Biochemist: The target is a DnaA N-terminal domain-containing protein from Heyndrickxia: MENDALWQEVMEELKLSIEPNALKTWFKHARIHRIDKSEMVIYATNEFAADWMRKHFLQDVKSAVKKVLPTIDKVKISYEENSQEQKGV

The starting nanobody, numbered sequentially, is: QVQLQESGGGLVQAGGSLRLSCAASGRTSSLNAMGWFRQAPGKEREFVAAVFLEDGKTYYADSVKGRFTISRDNAKNTVFLQMNSLKPEDTAVYYCAGYSYDKGGDRSYPIVYWGKGTQVTVSS

Predicted structure:
Amino acid sequence: MENDALWQEVMEELKLSIEPNALKTWFKHARIHRIDKSEMVIYATNEFAADWMRKHFLQDVKSAVKKVLPTIDKVKISYEENSQEQKGV
Amino acid sequence: QVQLQESGGGLVQAGGSLRLSCAASGRTSSLNAMGWFRQAPGKEREFVAAVFLEDGKTYYADSVKGRFTISRDNAKNTVFLQMNSLKPEDTAVYYCAGYSYDKGGDRSYPIVYWGKGTQVTVSS
């Protein structure tokens, strides 16, 4: 399954715990960077969004990921340095 | 519940400076962060800068690092964007954003507030 399709499943789960406008704001352009065995690395839009997601949404994300891909034990929220486009929050 | 009012936009020559202000009013104790976005004609609104109001940690888009500085007042309800070494590509409507977070039971209720925007035009 492509990471983009998997991420959309995670986003559908997040709708159950995060208000839709907030989800659109903070998870705009968020994506799975990689999955290594039992760890998923998620890239946020930028560093600000990554810090916000860690502070306020980390448990929501962990729960949603676990429901979609039960083999994941660890979730890391990061961002892509030197991105050519800085969109969203 | 939170109102944001920008000021300080205008016309400036390339290489010049402007200082934008954004004052928050209403239920400002709920704000965790404030920031700036900009939107040029025909482009998507893009992130410029943000600050967490409690600890003062700042964030910048790569395109403005070293030229723009976000800061906050002591009451933590007004933020400023000092824009130096302005370039024509900085021309945009600049929007203030306010970020709040509330937790009702087991659900998180983060909210983004937007100002009306202020025009910044940088001429060659």

Structural biologist: Every structure and binding effect here is predicted by computer rather than measured.

Biochemist: What happens when the binder's CDR3 takes Tyr99 to Ile and Arg107 to Tyr?

Structural biologist: Tyr99 rests against target Trp26, Phe48, Trp52 and Val89, while Arg107 hydrogen-bonds to the target backbone from Lys15 to Ser17. Predicted affinity falls sharply. No reliable pose emerges, so the cause is unclear.

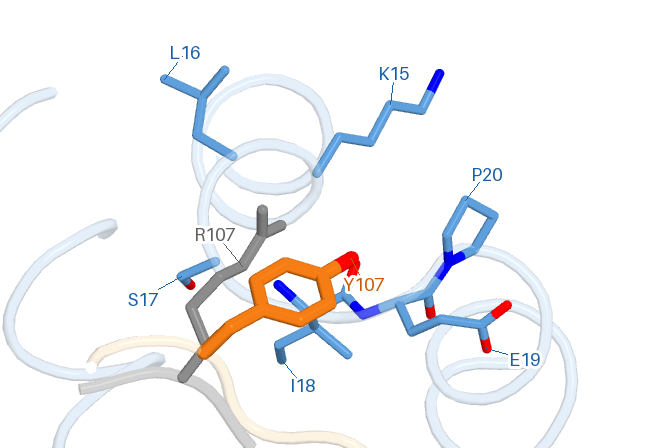
Arg107 to Tyr near target Lys15 to Pro20, with the old side chain gray, the new orange and target residues blue. Dashes in these pictures mark polar contacts in a single prediction; some don't hold up in repeat predictions, and the text doesn't count them.

Biochemist: And Tyr99 to Ile with Ala50 to Glu in CDR2?

Structural biologist: Both original residues touch target Phe48. The variant scores far below the start and has no dependable pose. Burying a charge against that ring could be costly.

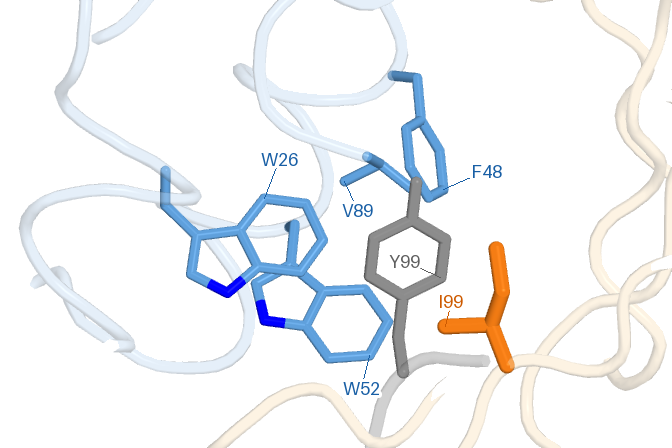
Tyr99 to Ile beside target Trp26, Phe48, Trp52 and Val89.

Biochemist: What about Tyr59 to Leu in CDR2 and Tyr101 to Arg in CDR3?

Structural biologist: Tyr59 lies against target Glu47, Phe48 and Asp51, hydrogen-bonding to the last; Tyr101 meets target Trp52 and His56. The predicted loss is large, with placement uncertain. Leucine cannot make that hydrogen bond, which may contribute.

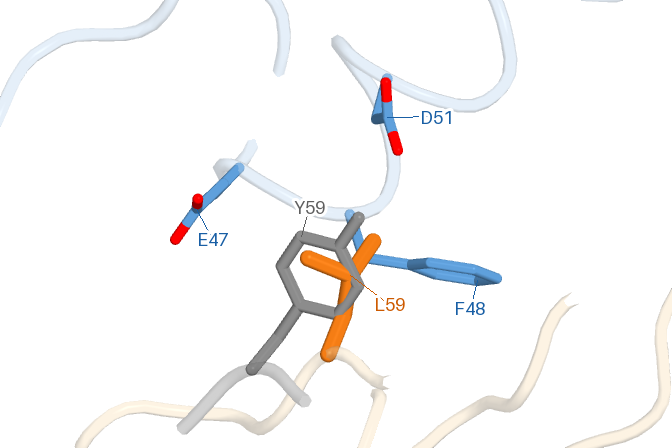
Tyr59 to Leu beside target Glu47, Phe48 and Asp51.

Biochemist: Lys57 to Tyr in CDR2, with Ser100 to Leu in CDR3?

Structural biologist: Lys57 forms salt bridges with target Glu47 and Asp51, and Ser100 grazes target Trp52. The pair is far inferior by the score. The pose is unresolved, but those acids plausibly want a positive partner.

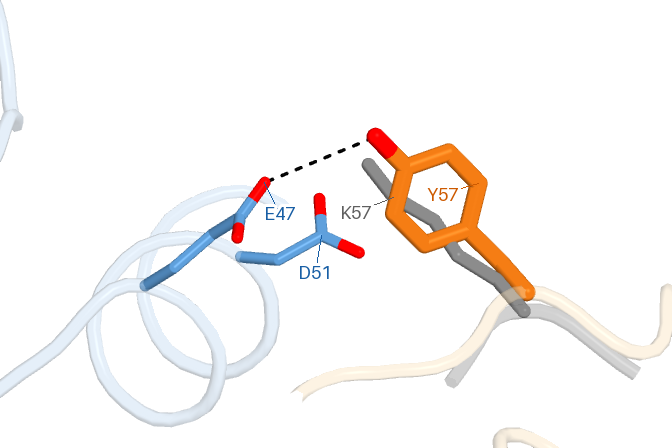
Lys57 to Tyr beside target Glu47 and Asp51.

Biochemist: How does Arg107 to Tyr fare with Val112 to Ile, also in CDR3?

Structural biologist: Arg107 holds the target backbone, while Val112 only brushes target Thr25 and Trp26. This step is predicted to boost binding and becomes the running best. Tyr107 lies against target Glu19, Ile112 reaches target Thr25, and Tyr99 gains a hydrogen bond to target Val89's backbone. Added packing may outweigh the arginine's lost bonds.

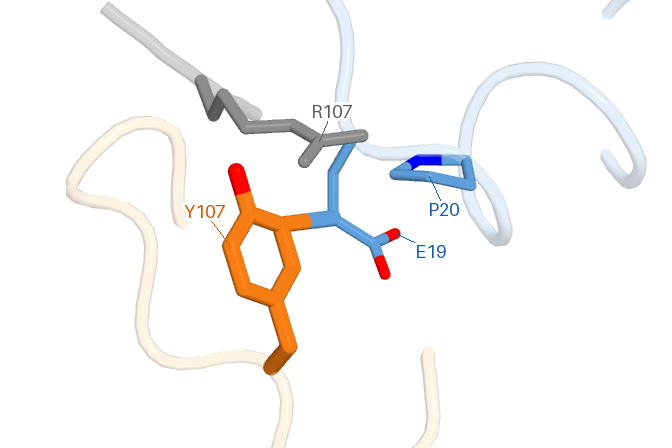
Arg107 to Tyr near target Glu19 and Pro20, with the old binder laid onto the new pose.

Biochemist: From there, Ala33 to Leu in CDR1, Tyr99 to Phe, Ser100 to Met and Tyr107 to Phe?

Structural biologist: On the target, Ala33 touches Phe48, Tyr99 the aromatic cluster and Val89, Ser100 the edge of Trp52, and Tyr107 Glu19. Predicted affinity falls steeply, leaving no trustworthy pose. Larger side chains at 33 and 100 might crowd the interface.

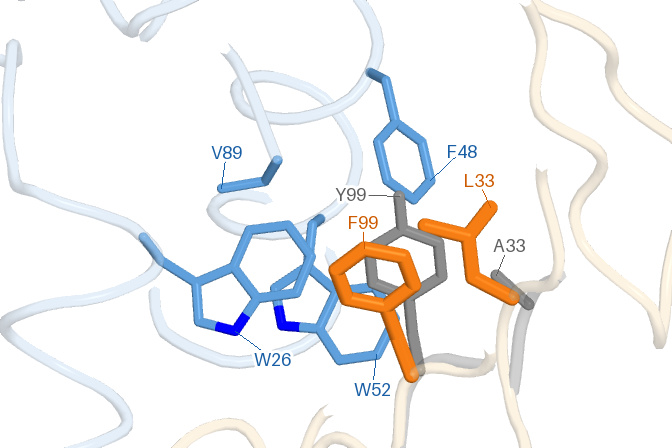
Tyr99 to Phe and Ala33 to Leu near target Trp26, Phe48, Trp52 and Val89, with the variant laid onto the earlier pose.

Biochemist: Phe52 to Ser in CDR2, with Tyr107 back to Arg?

Structural biologist: The binder's Phe52 covers target Phe48, Asp51, Trp52 and Lys55, and Tyr107 adjoins target Glu19. This scores far below the running best, without a settled pose. Serine probably leaves that broad patch uncovered.

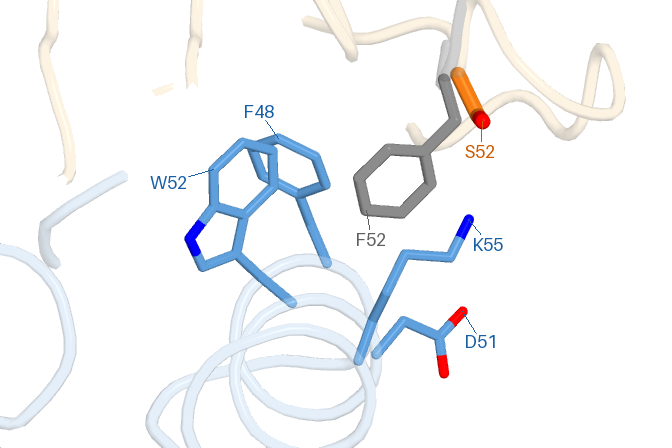
Phe52 to Ser beside target Phe48, Asp51, Trp52 and Lys55.

Biochemist: Ala33 to Ile and Tyr99 to Lys?

Structural biologist: Both originals contact target Phe48, with Tyr99 spanning the neighboring tryptophans too. The result is a large predicted loss and no credible pose. Extra bulk or a buried charge could be responsible.

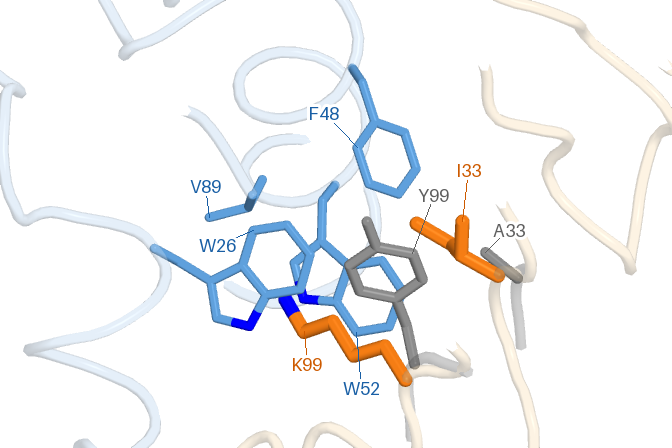
Tyr99 to Lys and Ala33 to Ile near target Trp26, Phe48, Trp52 and Val89, with the variant laid onto the earlier pose.

Biochemist: Tyr99 to Phe with Ser100 to Gly?

Structural biologist: Tyr99's hydroxyl bonds to target Val89, while Ser100 skims target Trp52. The step is predicted to diminish binding. Phe99 keeps the packing but lacks the hydrogen bond, and Tyr101 slips off target Trp52 and Phe57. Glycine may loosen the loop.

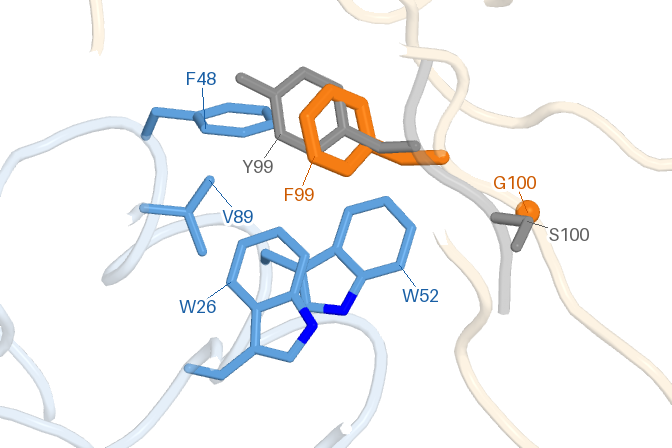
Tyr99 to Phe and Ser100 to Gly near target Trp26, Phe48, Trp52 and Val89.

Biochemist: Phe52 to Met with Tyr99 to Ile?

Structural biologist: Both rings press on target Phe48 and Trp52. The variant is much inferior by the score. Both replacements keep those contacts, but Met52 misses target Asp51 and Lys55, and Ile99 misses target Val89. Shrinking both together likely leaves too little coverage.

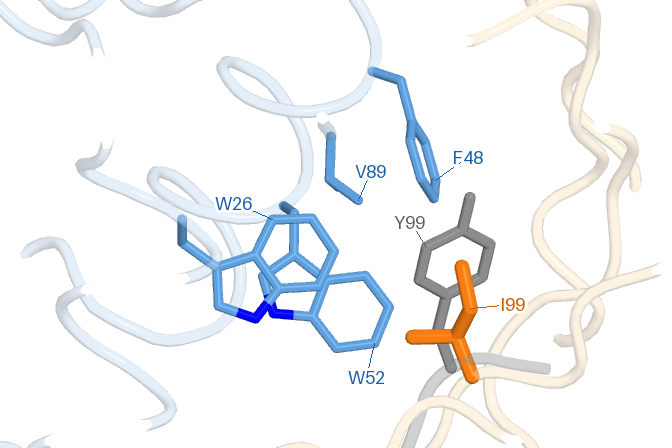
Tyr99 to Ile among target Trp26, Phe48, Trp52 and Val89.

Biochemist: Pro110 to Thr and Ile112 to Phe, in CDR3?

Structural biologist: Pro110 has no stable contact at this point, and Ile112 touches target Thr25. Predicted affinity rises, making this the running best. Thr110 hydrogen-bonds to target Trp26 and contacts target Ala22 and Trp52, while Phe112 spreads over target Ala22, Thr25 and Trp26. Together they seem to enclose Trp26 more fully.

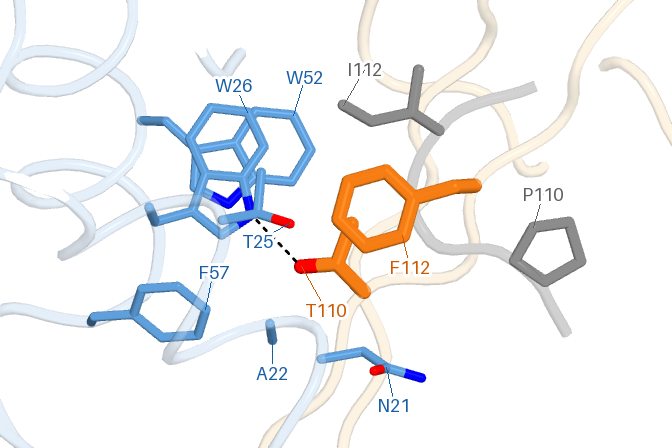
Ile112 to Phe and Pro110 to Thr near target Ala22, Thr25, Trp26 and Trp52.

Biochemist: Glu54 to Asp in CDR2, with Tyr99 to Ile, Asp106 to Lys and Tyr109 to Ser in CDR3?

Structural biologist: Glu54 has no steady partner. On the target, Tyr99 spans the aromatics and Val89, Asp106 grazes Ser17, and Tyr109 touches Glu19. The set brings a predicted gain and is carried forward. Asp54 forms a salt bridge with target Lys55, Ile99 retains target Phe48 and Trp52, and Lys106 and Ser109 keep their predecessors' contacts. The bridge may help, and Thr110 and Phe112 may now compensate for a smaller residue at 99, but no substitution is isolated.

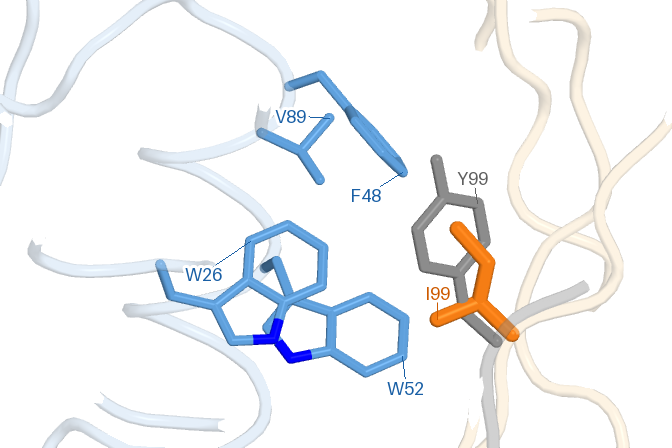
Tyr99 to Ile near target Trp26, Phe48, Trp52 and Val89.

Biochemist: Asp55 to Ala in CDR2, Tyr59 to Gln, Tyr101 to Leu and Ser108 to Tyr in CDR3?

Structural biologist: Asp55 pairs with target Lys55, Tyr59 bonds to target Asp51, and Tyr101 meets target Trp52, His56 and Phe57. Ser108 hydrogen-bonds to target Asp60 and, backbone to backbone, to target Ser17 and Glu19. This scores below the running best. Gln59 and Leu101 preserve their contacts, but the Asp55 bridge and the Asp60 hydrogen bond vanish, and Lys57 loses its bridge to target Glu47. Those polar losses together may explain it.

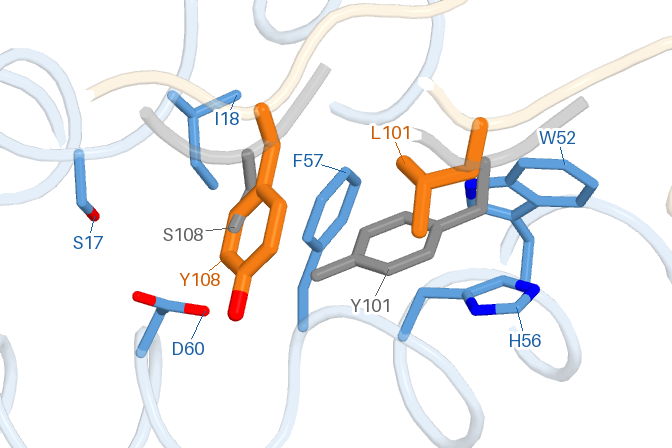
Ser108 to Tyr and Tyr101 to Leu near target Ser17, Trp52, His56, Phe57 and Asp60.

Biochemist: Asp55 to Ser, with Gly105 to Ser in CDR3?

Structural biologist: Asp55 bridges to target Lys55, and Gly105 has no lasting contact. Predicted affinity is essentially unchanged, so the running best stays. Neither serine engages the target. That bridge looks dispensable, perhaps because Asp54 serves the same lysine.

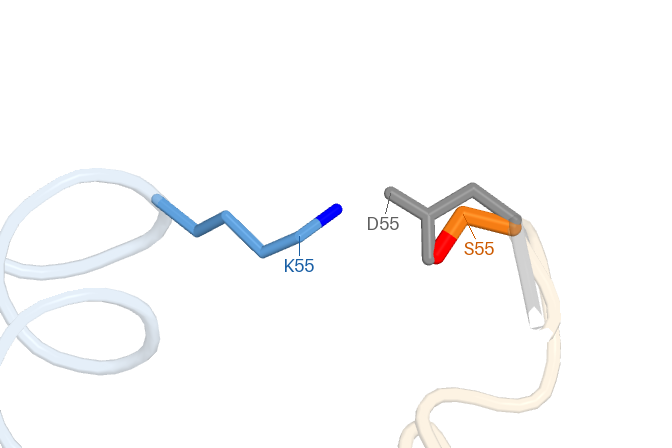
Asp55 to Ser beside target Lys55.

Biochemist: Tyr59 to Gly and Tyr107 to Ile?

Structural biologist: Tyr59 covers target Glu47, Phe48 and Asp51; Tyr107 now lies along target Leu16, Ser17 and Glu19. The pair is predicted to diminish binding greatly. Gly59 keeps only a glancing contact with Phe48, and Ile107 loses Leu16. The lost packing and hydrogen bond at 59 probably matter most.

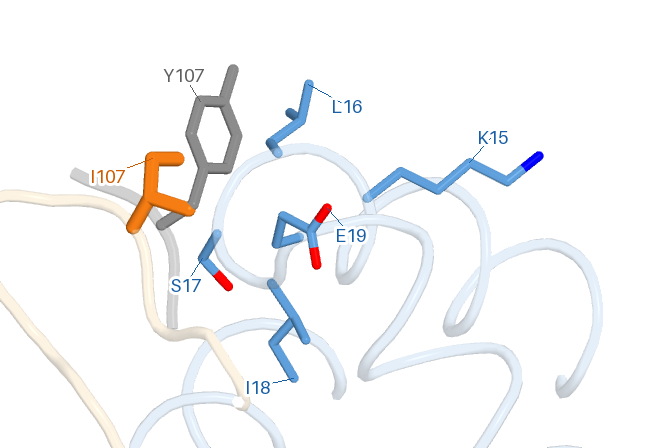
Tyr107 to Ile along target Lys15 to Glu19.

Biochemist: Asp55 to Leu, Ser100 to Asp, Tyr101 to Phe and Thr110 to Asp?

Structural biologist: On the target, Asp55 pairs with Lys55, Ser100 brushes Trp52, Tyr101 meets Trp52, His56 and Phe57, and Thr110 bonds to Trp26. The variant is far inferior by the score. Only Phe101 keeps its contacts. Carboxylates at 100 and 110 probably suit this aromatic surface poorly.

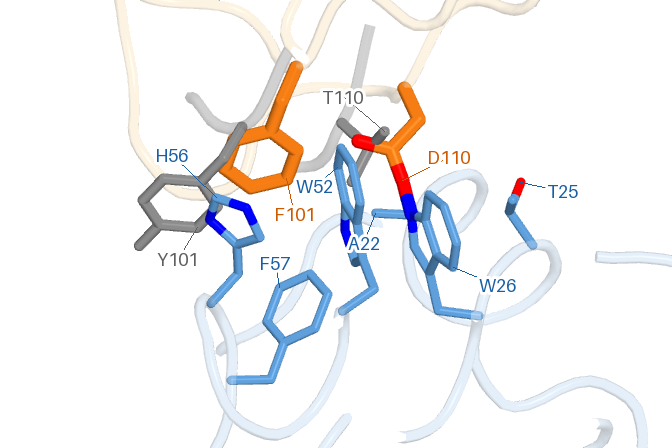
Tyr101 to Phe and Thr110 to Asp near target Trp26, Trp52, His56 and Phe57.

Biochemist: Which design is best overall?

Structural biologist: The one carrying Asp54, Ile99, Lys106, Tyr107, Ser109, Thr110 and Phe112, which scores far above the start with a confidently predicted interface: QVQLQESGGGLVQAGGSLRLSCAASGRTSSLNAMGWFRQAPGKEREFVAAVFLDDGKTYYADSVKGRFTISRDNAKNTVFLQMNSLKPEDTAVYYCAGISYDKGGKYSSTIFYWGKGTQVTVSS

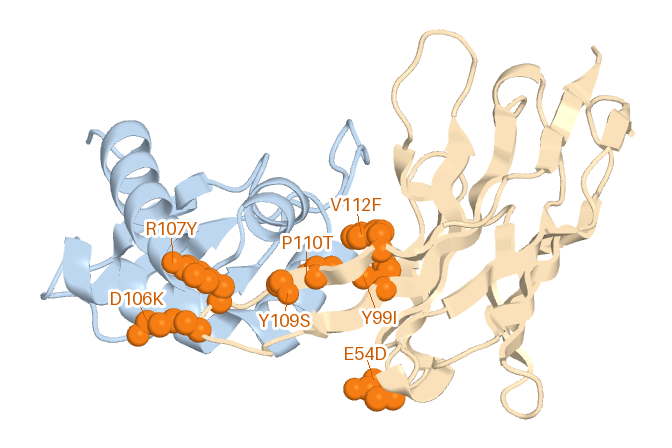
The final complex, with the target pale blue, the binder pale orange and side chains that differ from the start as orange spheres.

Biochemist: What does this target want from a binder?

Structural biologist: The predictions favor covering its aromatics, Trp26, Phe48, Trp52 and Phe57, with the binder's Phe52, Tyr59, Tyr101 and Phe112, plus a hydrophobic residue at 99. Isoleucine there appears in an improved design only once Thr110 and Phe112 are present. Around that core they favor matched polar partners: Lys57 for target Glu47 and Asp51, Tyr59 for target Asp51, Asp54 for target Lys55, Ser108 for target Asp60 and Thr110 for target Trp26. Tyr107 suits the target stretch from Leu16 to Glu19.

Although substitutions always come in groups, the predictions argue for keeping binder positions 33, 50 and 100 small, and against shrinking the rings at 52 and 59 or placing charges against the target's aromatic core.